# Side-chain swaps in a minibinder for a DjlA domain protein

The target is a co-chaperone DjlA N-terminal domain-containing protein from Magnetospirillum, possibly just one domain of it.

Target sequence: MFTKEFSLEQRIAACKMCYRMIVADHRVRETEHEILDDIELLMGLRGRISREDLAIAPDLAVFDTDRSRVAVMLQLFAVAFADRQIHDDELEILRRYAHAFGLTAEKFEEIATWGRRHSVLFEQARDIINV

Starting minibinder, 94 residues: DEEEEEMEEMMEFFEEFLAESGNEEKARKLREVMREYMQLMKEFMASEAEDDEDADEDEAEAAAREESSELLIGMFFNFMRLLMRLFARAIERQ

Computed backbone of the complex, before any changes:
């Protein structure tokens, strides 16, 4: 559970970051609601945060160590690749988050490469369980 | 170590859950995917340690190792929870 990794305020901000990334692709799909529900569950916030609250801009300052910044970026990339490909709008938002965190372009590409490899493994697991 | 044992216990739990559903072949294949996932996370964390070799403080290094272990566990649990939800949804659709 991410509750040991992130404080409550960090978990709220992470959900808001995921929400903004998901809605940025300008395509609302039925699976996006399931993804948002999954994110809320993973952050221990299911039933405790509304979709109206998620639309409020995240407070990025709550990620005040390099480790917390990398950790939330890994989570965001895992979400972005959940549907097998990342859209340009999602990638632009991820670049803006990385810039706000002071991450180098090299670090961003390392995280993105991890995200692509994560996506391959998640897709393999989905195929195995036939969903 | 203790973190690796926790991850193995979570893998065994999920595999037993699938096996009780009559999906022993799928449980075995999923174990291999989970092993590769753990390797991916270990490789990423090793790359992070190389980037931190310029750190000057012993206290900072100890904190970094602890944070890396917690990150590995957190991402593993997130991966497992998402798979459990996908499985539960597939059952509900039947």
């Amino acid at each position: 559970m991410f509750t040991k990794e992130f404080s409550l305020e960090q978990r709220i901000a992470a959900c808001k970051m995921c929400y903004r990334m998901i809605v940025a692709d300008h395509r609302v799909r039925e699976t996006e609601h399931e993804i948002l529900d999954d994110i809320e569950l993973l952050m221990g916030l299911r039933g405790r945060i509304s979709r109206e609250d998620l639309a409020i801009a995240p407070d990025l300052a709550v990620f005040d160590t390099d480790r917390s910044r990398v950790a939330v970026m890994l989570q965001l990339f895992a979400v972005a690749f959940a549907d097998r490909q990342i859209h340009d709008d999602e990638l632009e938002i991820l670049r803006r988050y990385a810039h706000a965190f002071g991450l180098t372009a090299e670090k961003f590409e390392e995280i993105a490469t991890w995200g692509r490899r994560h996506s391959v493994l998640f897709e393999q697991a989905r195929d195995i369980i036939n969903v | 170590d203790e973190e690796e044992e926790e991850m193995e216990e979570m893998m065994e739990f999920f595999e037993e859950f699938l096996a009780e559903s009559g999906n022993e072949e799928k449980a075995r294949k999923l174990r291999e995917v989970m092993r590769e996932y753990m390797q991916l996370m270990k490789e990423f964390m090793a790359s992070e340690a190389e980037d931190d070799e310029d750190a000057d403080e012993d206290e900072a290094e100890a904190a970094a190792r602890e944070e890396s272990s917690e990150l590995l566990i957190g991402m593993f649990f997130n991966f497992m929870r998402l798979l459990m939800r996908l499985f539960a949804r597939a059952i509900e659709r039947q």

The site is mostly helical. Binder helix 2 runs along target W114, R117, H118, L121 and I128, while binder helix 3 reaches from target R67 past L74 and F122 to the acidic E34 and D38. All structures and binding changes here are computed predictions, not observations.

Each candidate is made from the parent, the best design so far, and compared with it. Swaps are always in the binder, and target residues are marked as such.

## Candidate 1: F44M

Problem: F44, on helix 2, rests against target V70, L74, I111 and W114. Should F44M be considered a downgrade from the parent?

Solution: Yes, a predicted downgrade. Methionine keeps only target L74 and W114, although binder S47 gains a hydrogen bond to target E110. A thin, flexible chain probably fills this hydrophobic patch less well than the ring. The parent stays.

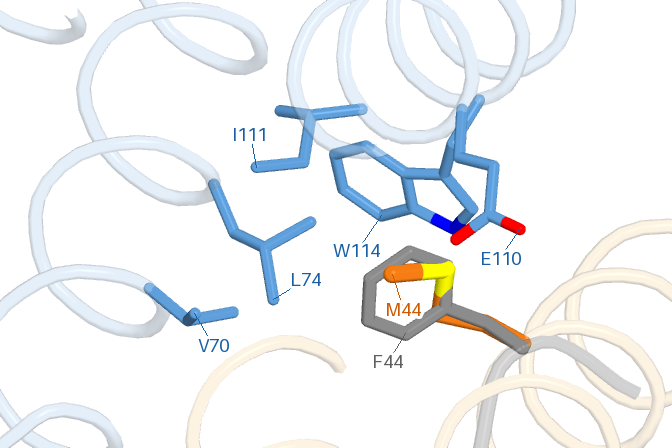
F44M beside target V70, L74, I111 and W114, with the old side chain gray, the new one orange and target residues blue. Only one of the repeated predictions is pictured each time, with dashes for its possible hydrogen bonds; only those that persist from model to model count as bonds in the text.

## Candidate 2: L40V and F79Y

Problem: L40, on helix 2, touches target W114, R117, H118 and L121. F79, on helix 3, meets target H118, L121 and F122. How do L40V and F79Y affect predicted binding?

Solution: Negatively. The shorter valine reaches only target R117. Tyrosine hydrogen-bonds to target H118 but trades target L121 and F122 for A78 and W114. Lost nonpolar contact at either position could be responsible, and neither swap is kept.

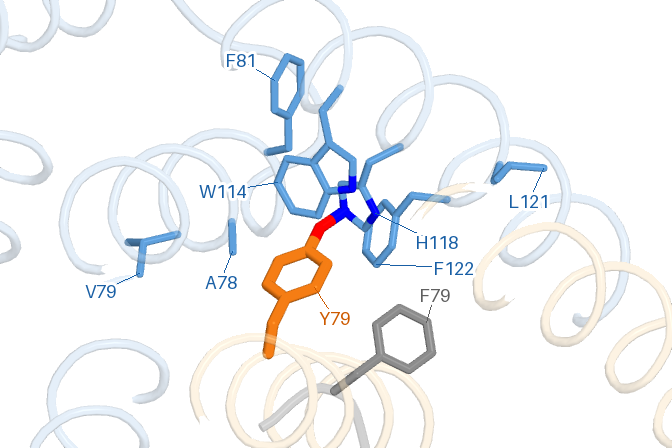
F79Y with target A78, W114, H118, L121 and F122.

## Candidate 3: E67L and R89Y

Problem: On helix 3, E67 forms a salt bridge with target R67, while R89 forms one with target D38 and touches target E34. With E67L and R89Y, is the design predicted to bind less well?

Solution: No, about as well. Leucine still lies against target R67, and tyrosine moves to target V131. The salt bridges may be worth little, or new packing may offset their loss. The parent stays.

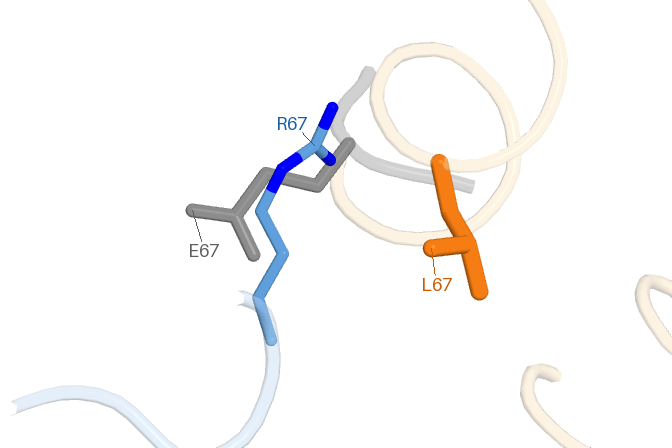
E67L next to target R67.

## Candidate 4: G74S and L83V

Problem: On helix 3, G74 only grazes target F2, and L83 contacts target A125. Do G74S and L83V strengthen or weaken the modelled complex?

Solution: They strengthen it. Serine supplies a side chain that meets target F2, valine keeps target A125, and binder K26 gains a hydrogen bond to the backbone of target I129. A closer fit is plausible, though neither swap can be credited alone. Both enter the new parent.

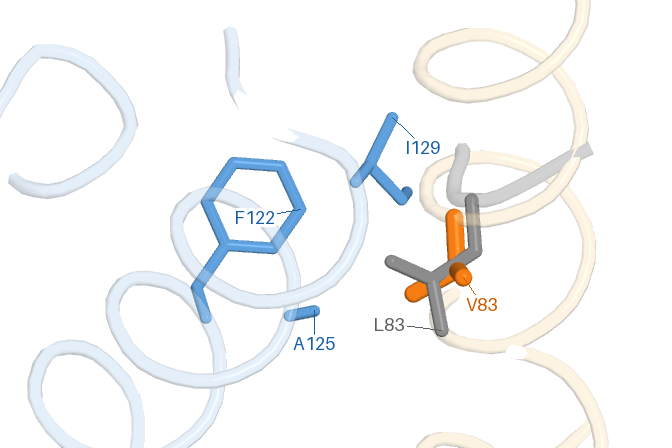
L83V among target F122, A125 and I129.

## Candidate 5: K29W and L30V

Problem: On helix 2, K29 leans on target I128, and L30 on target A125, I128 and I129. Where does the K29W and L30V variant land relative to the parent?

Solution: Below it in predicted binding. Tryptophan finds no partner beyond target I128, and valine loses target A125 and I129. Leucine's longer reach may matter here, but the two effects are not separated. Both swaps are dropped.

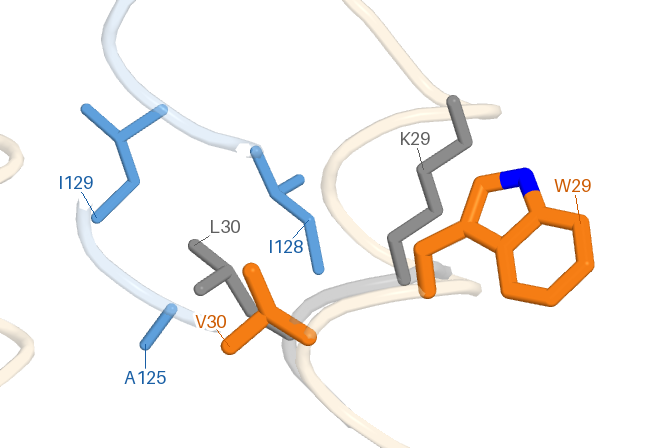
K29W and L30V facing target A125, I128 and I129.

## Candidate 6: L30K and F79M

Problem: L30 covers target A125, I128 and I129, and F79 sits against target H118, L121 and F122. Is L30K with F79M a downgrade?

Solution: Yes, the prediction is a large one. The binder shifts, lysine holds no lasting contact, and methionine exchanges target L121 for A78. Binder K26 and K29 also leave target I128. A charge facing a nonpolar patch and the missing aromatic ring are both likely costs. The parent stays.

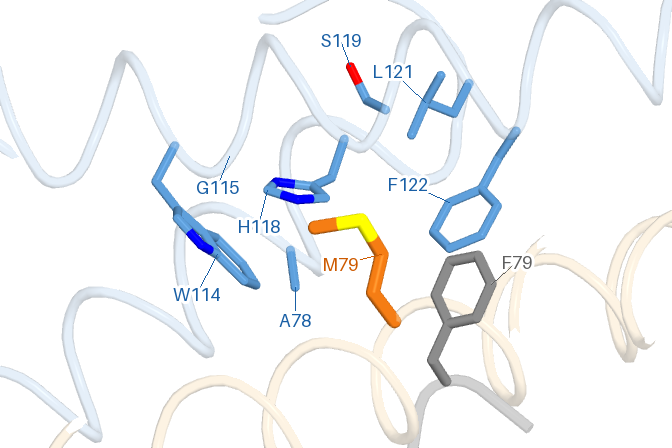
F79M with target A78, H118, L121 and F122.

## Candidate 7: D51E and F79L

Problem: D51, on helix 2, pairs with target K107 near the like-charged target E110. F79 contacts target H118, L121 and F122. What is the effect of D51E and F79L on computed binding?

Solution: Strongly negative. Glutamate keeps the same charged neighbours, but leucine turns to target Q75, A78 and W114 as the binder repositions. That makes F79L the likelier cause, without isolating it. Neither swap is kept.

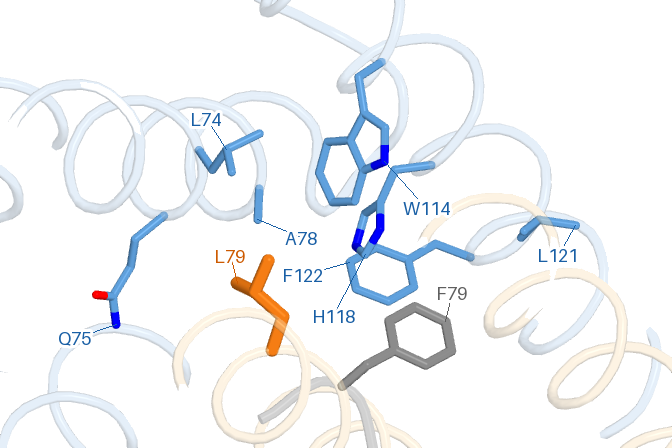
F79L amid target Q75, A78, W114, H118, L121 and F122.

## Candidate 8: R93K

Problem: R93, near the end of helix 3, makes a salt bridge with target E34. Does the R93K variant bind less well than the parent?

Solution: No, it is expected to bind about as well. Lysine finds no stable partner, which suggests that this peripheral salt bridge contributes little. The parent keeps R93.

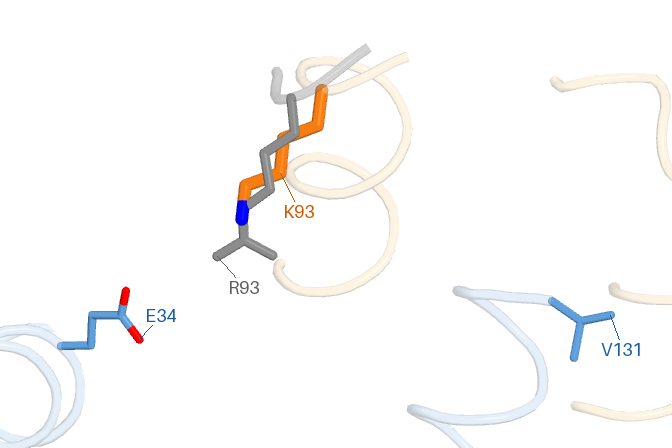
R93K with target E34 and V131.

## Candidate 9: E67Y

Problem: In this parent, binder E67 touches target R67 and hydrogen-bonds to it through the binder backbone. Does E67Y strengthen or weaken the complex?

Solution: Neither, as modelled. Tyrosine stays against target R67, which gains a salt bridge with binder E70. One acidic residue may be standing in for another. The swap is not kept.

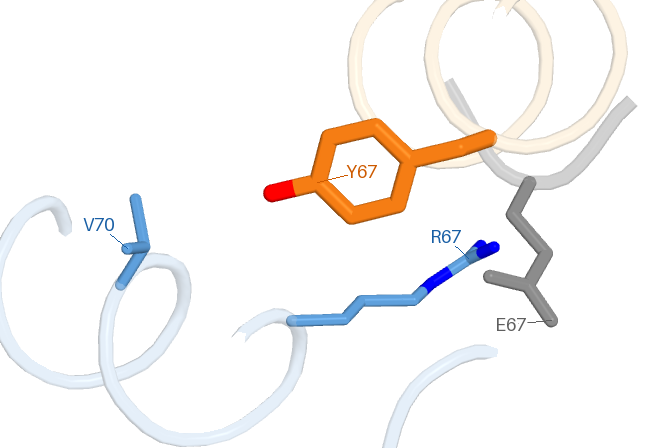
E67Y beside target R67.

## Candidate 10: E70D

Problem: E70, on helix 3, lies close to another negative charge, target E5. Where does E70D land relative to the parent?

Solution: On par, by prediction. The shorter aspartate only brushes target E5 and R67. Drawing the charge back brings no clear gain, so any repulsion here is probably mild. The parent stays.

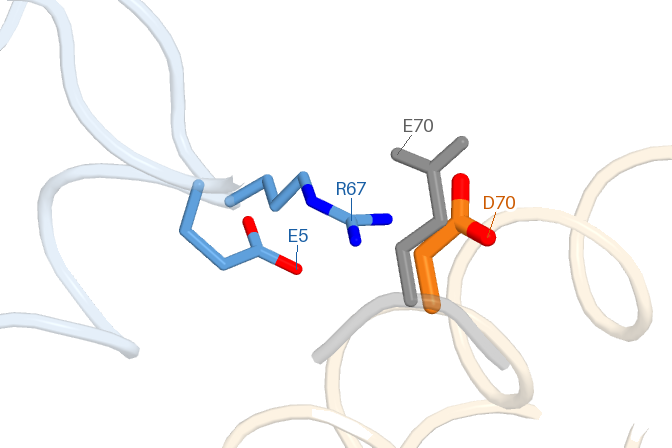
E70D with target E5 and R67.

## Candidate 11: E43F

Problem: E43, on helix 2, forms a salt bridge with target R117. Should E43F count as a downgrade?

Solution: Yes, a computed downgrade. Phenylalanine scarcely reaches target R117, and binder D51 also loses its salt bridge with target K107. The swap seems to give up a useful charge pair for almost no packing. E43 remains.

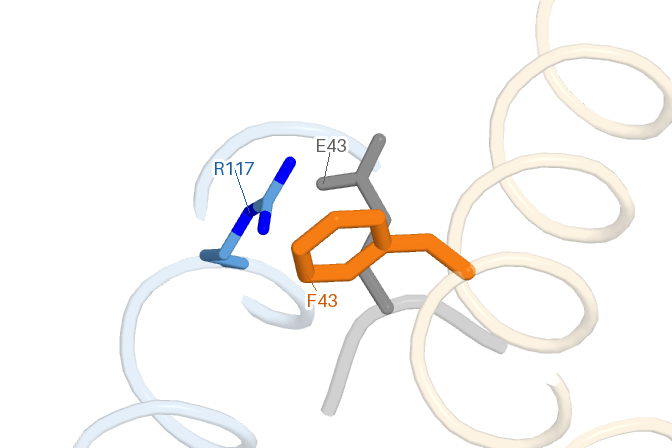
E43F near target R117, with the old binder overlaid on the new pose.

## Candidate 12: F44W and L82I

Problem: F44 contacts target V70, L74, I111 and W114. L82, on helix 3, contacts target D38, L42 and F122. What is the predicted effect of F44W and L82I on binding?

Solution: Positive. Tryptophan keeps target L74, I111 and W114 and exchanges target V70 for E110, while isoleucine lets go of target L42. Binder E48 and D52 gain salt bridges with target R67. The broader ring may cover the patch better, though L82I and the new charge pairs could also contribute. This becomes the parent.

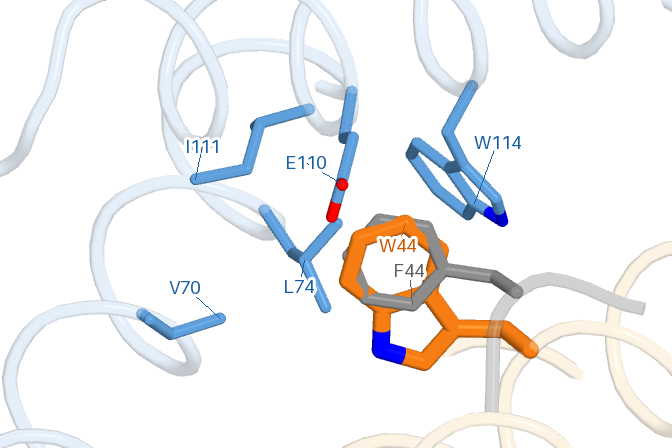
F44W among target V70, L74, E110, I111 and W114.

## Candidate 13: E67A

Problem: Binder E67 now lies against target E5. Is the E67A variant predicted to bind less well than the parent?

Solution: No, it is predicted to bind better. Alanine meets target E5 and F6 in a loop, and binder E70 no longer sits close to target E5. Leucine and tyrosine also remove the charge at position 67 without a gain, so small size or the changed surroundings in this parent may be what helps. E67A is carried forward.

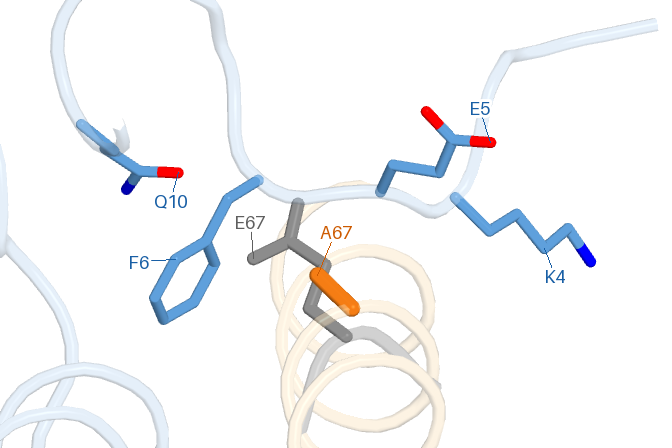
E67A beside target K4, E5, F6 and Q10.

## Candidate 14: K26Y and W44Y

Problem: On helix 2, K26 touches target I128, and W44 touches target L74, E110, I111 and W114. Do K26Y and W44Y strengthen or weaken the modelled complex?

Solution: They weaken it greatly. Y26 reaches target V131 and hydrogen-bonds to its backbone, but Y44 holds only target L74 and W114. Methionine at 44 shows the same reduced footprint, hinting that reaching target I111 matters, although K26Y may share the blame. Both are dropped.

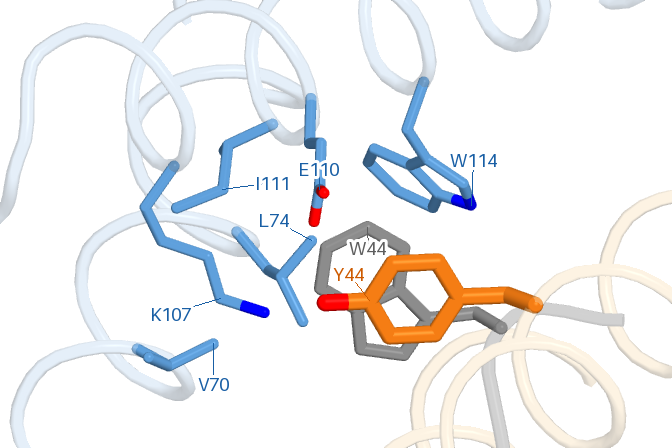
W44Y with target L74, E110, I111 and W114.

## Candidate 15: L71S and F79I

Problem: On helix 3, L71 rests on target F6 and A71, and F79 on target H118, L121 and F122. Where do L71S and F79I put the design relative to the parent?

Solution: Far below it in predicted binding. The binder moves, serine touches only target E5, and isoleucine meets target A78 and H118. Both swaps give up hydrophobic contacts, so both probably contribute. The parent stays.

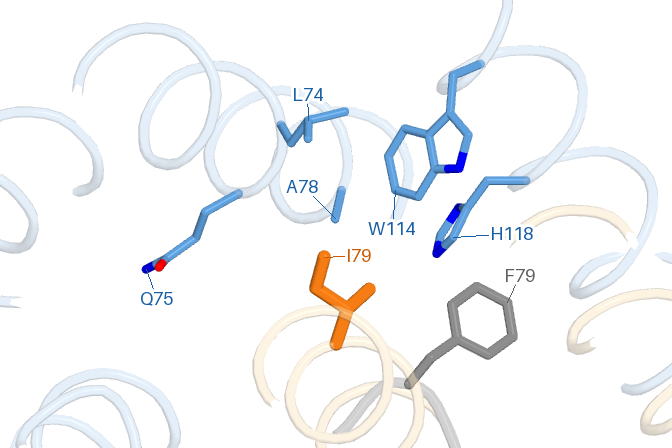
F79I with target A78, W114 and H118, the old binder overlaid on the new pose.

## Candidate 16: L40Y

Problem: L40 now sits against target W114, R117 and H118. Should L40Y be considered a downgrade?

Solution: Yes, a large predicted downgrade. Tyrosine loses target H118, binder W44 loses target I111, and the salt bridge from binder D52 to target R67 breaks. The bulkier ring probably disturbs how helix 2 sits. L40 remains.

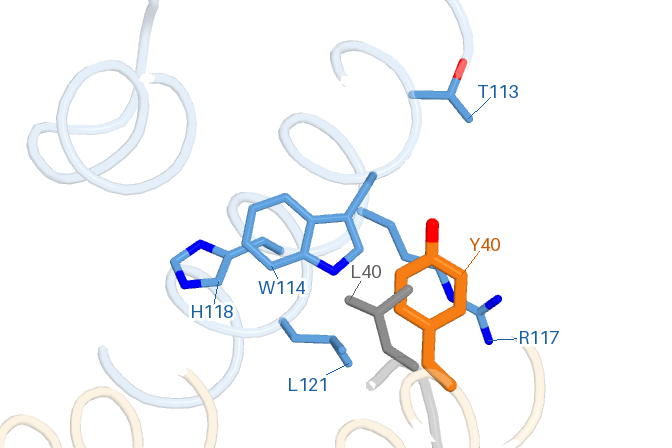
L40Y among target W114, R117, H118 and L121.

## The resulting design

The best design is candidate 13, which carries F44W, E67A, G74S, L82I and L83V. It is predicted to bind far better than the start, and its interface is modelled with confidence.

Final sequence: DEEEEEMEEMMEFFEEFLAESGNEEKARKLREVMREYMQLMKEWMASEAEDDEDADEDEAEAAAREASSELLISMFFNFMRIVMRLFARAIERQ

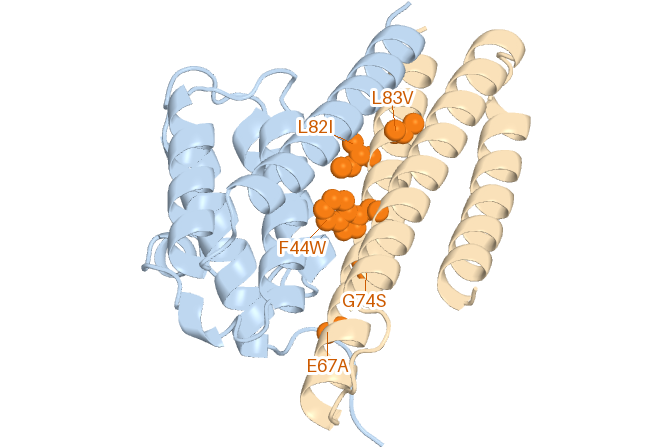
The whole final complex, with the target pale blue, the binder pale orange and side chains that differ from the start as orange spheres.

## What this target wants

The predictions favor a closely fitted hydrophobic core. At binder position 44 they prefer a ring that reaches target L74, I111 and W114, with tryptophan in the best design. At 79 they favor phenylalanine against target H118, L121 and F122: every replacement loses target L121 and fares worse, though each comes with a second swap. Leucine is favored at 40 and, on the evidence of paired swaps only, at 30 and 71.

Around that core, the predictions favor glutamate at binder position 43, opposite target R117, and alanine at 67, beside target E5 and F6. Binder S74, I82 and V83 arrive in successful pairs, so their individual worth is unknown. Conservative swaps at 70 and 93 make little difference.

The changes to avoid, by these predictions, are shortening the interface leucines or making them polar, putting a bulky ring at 40, using methionine or tyrosine at 44, replacing F79, and trading the E43 salt bridge for a nonpolar side chain with little to rest on.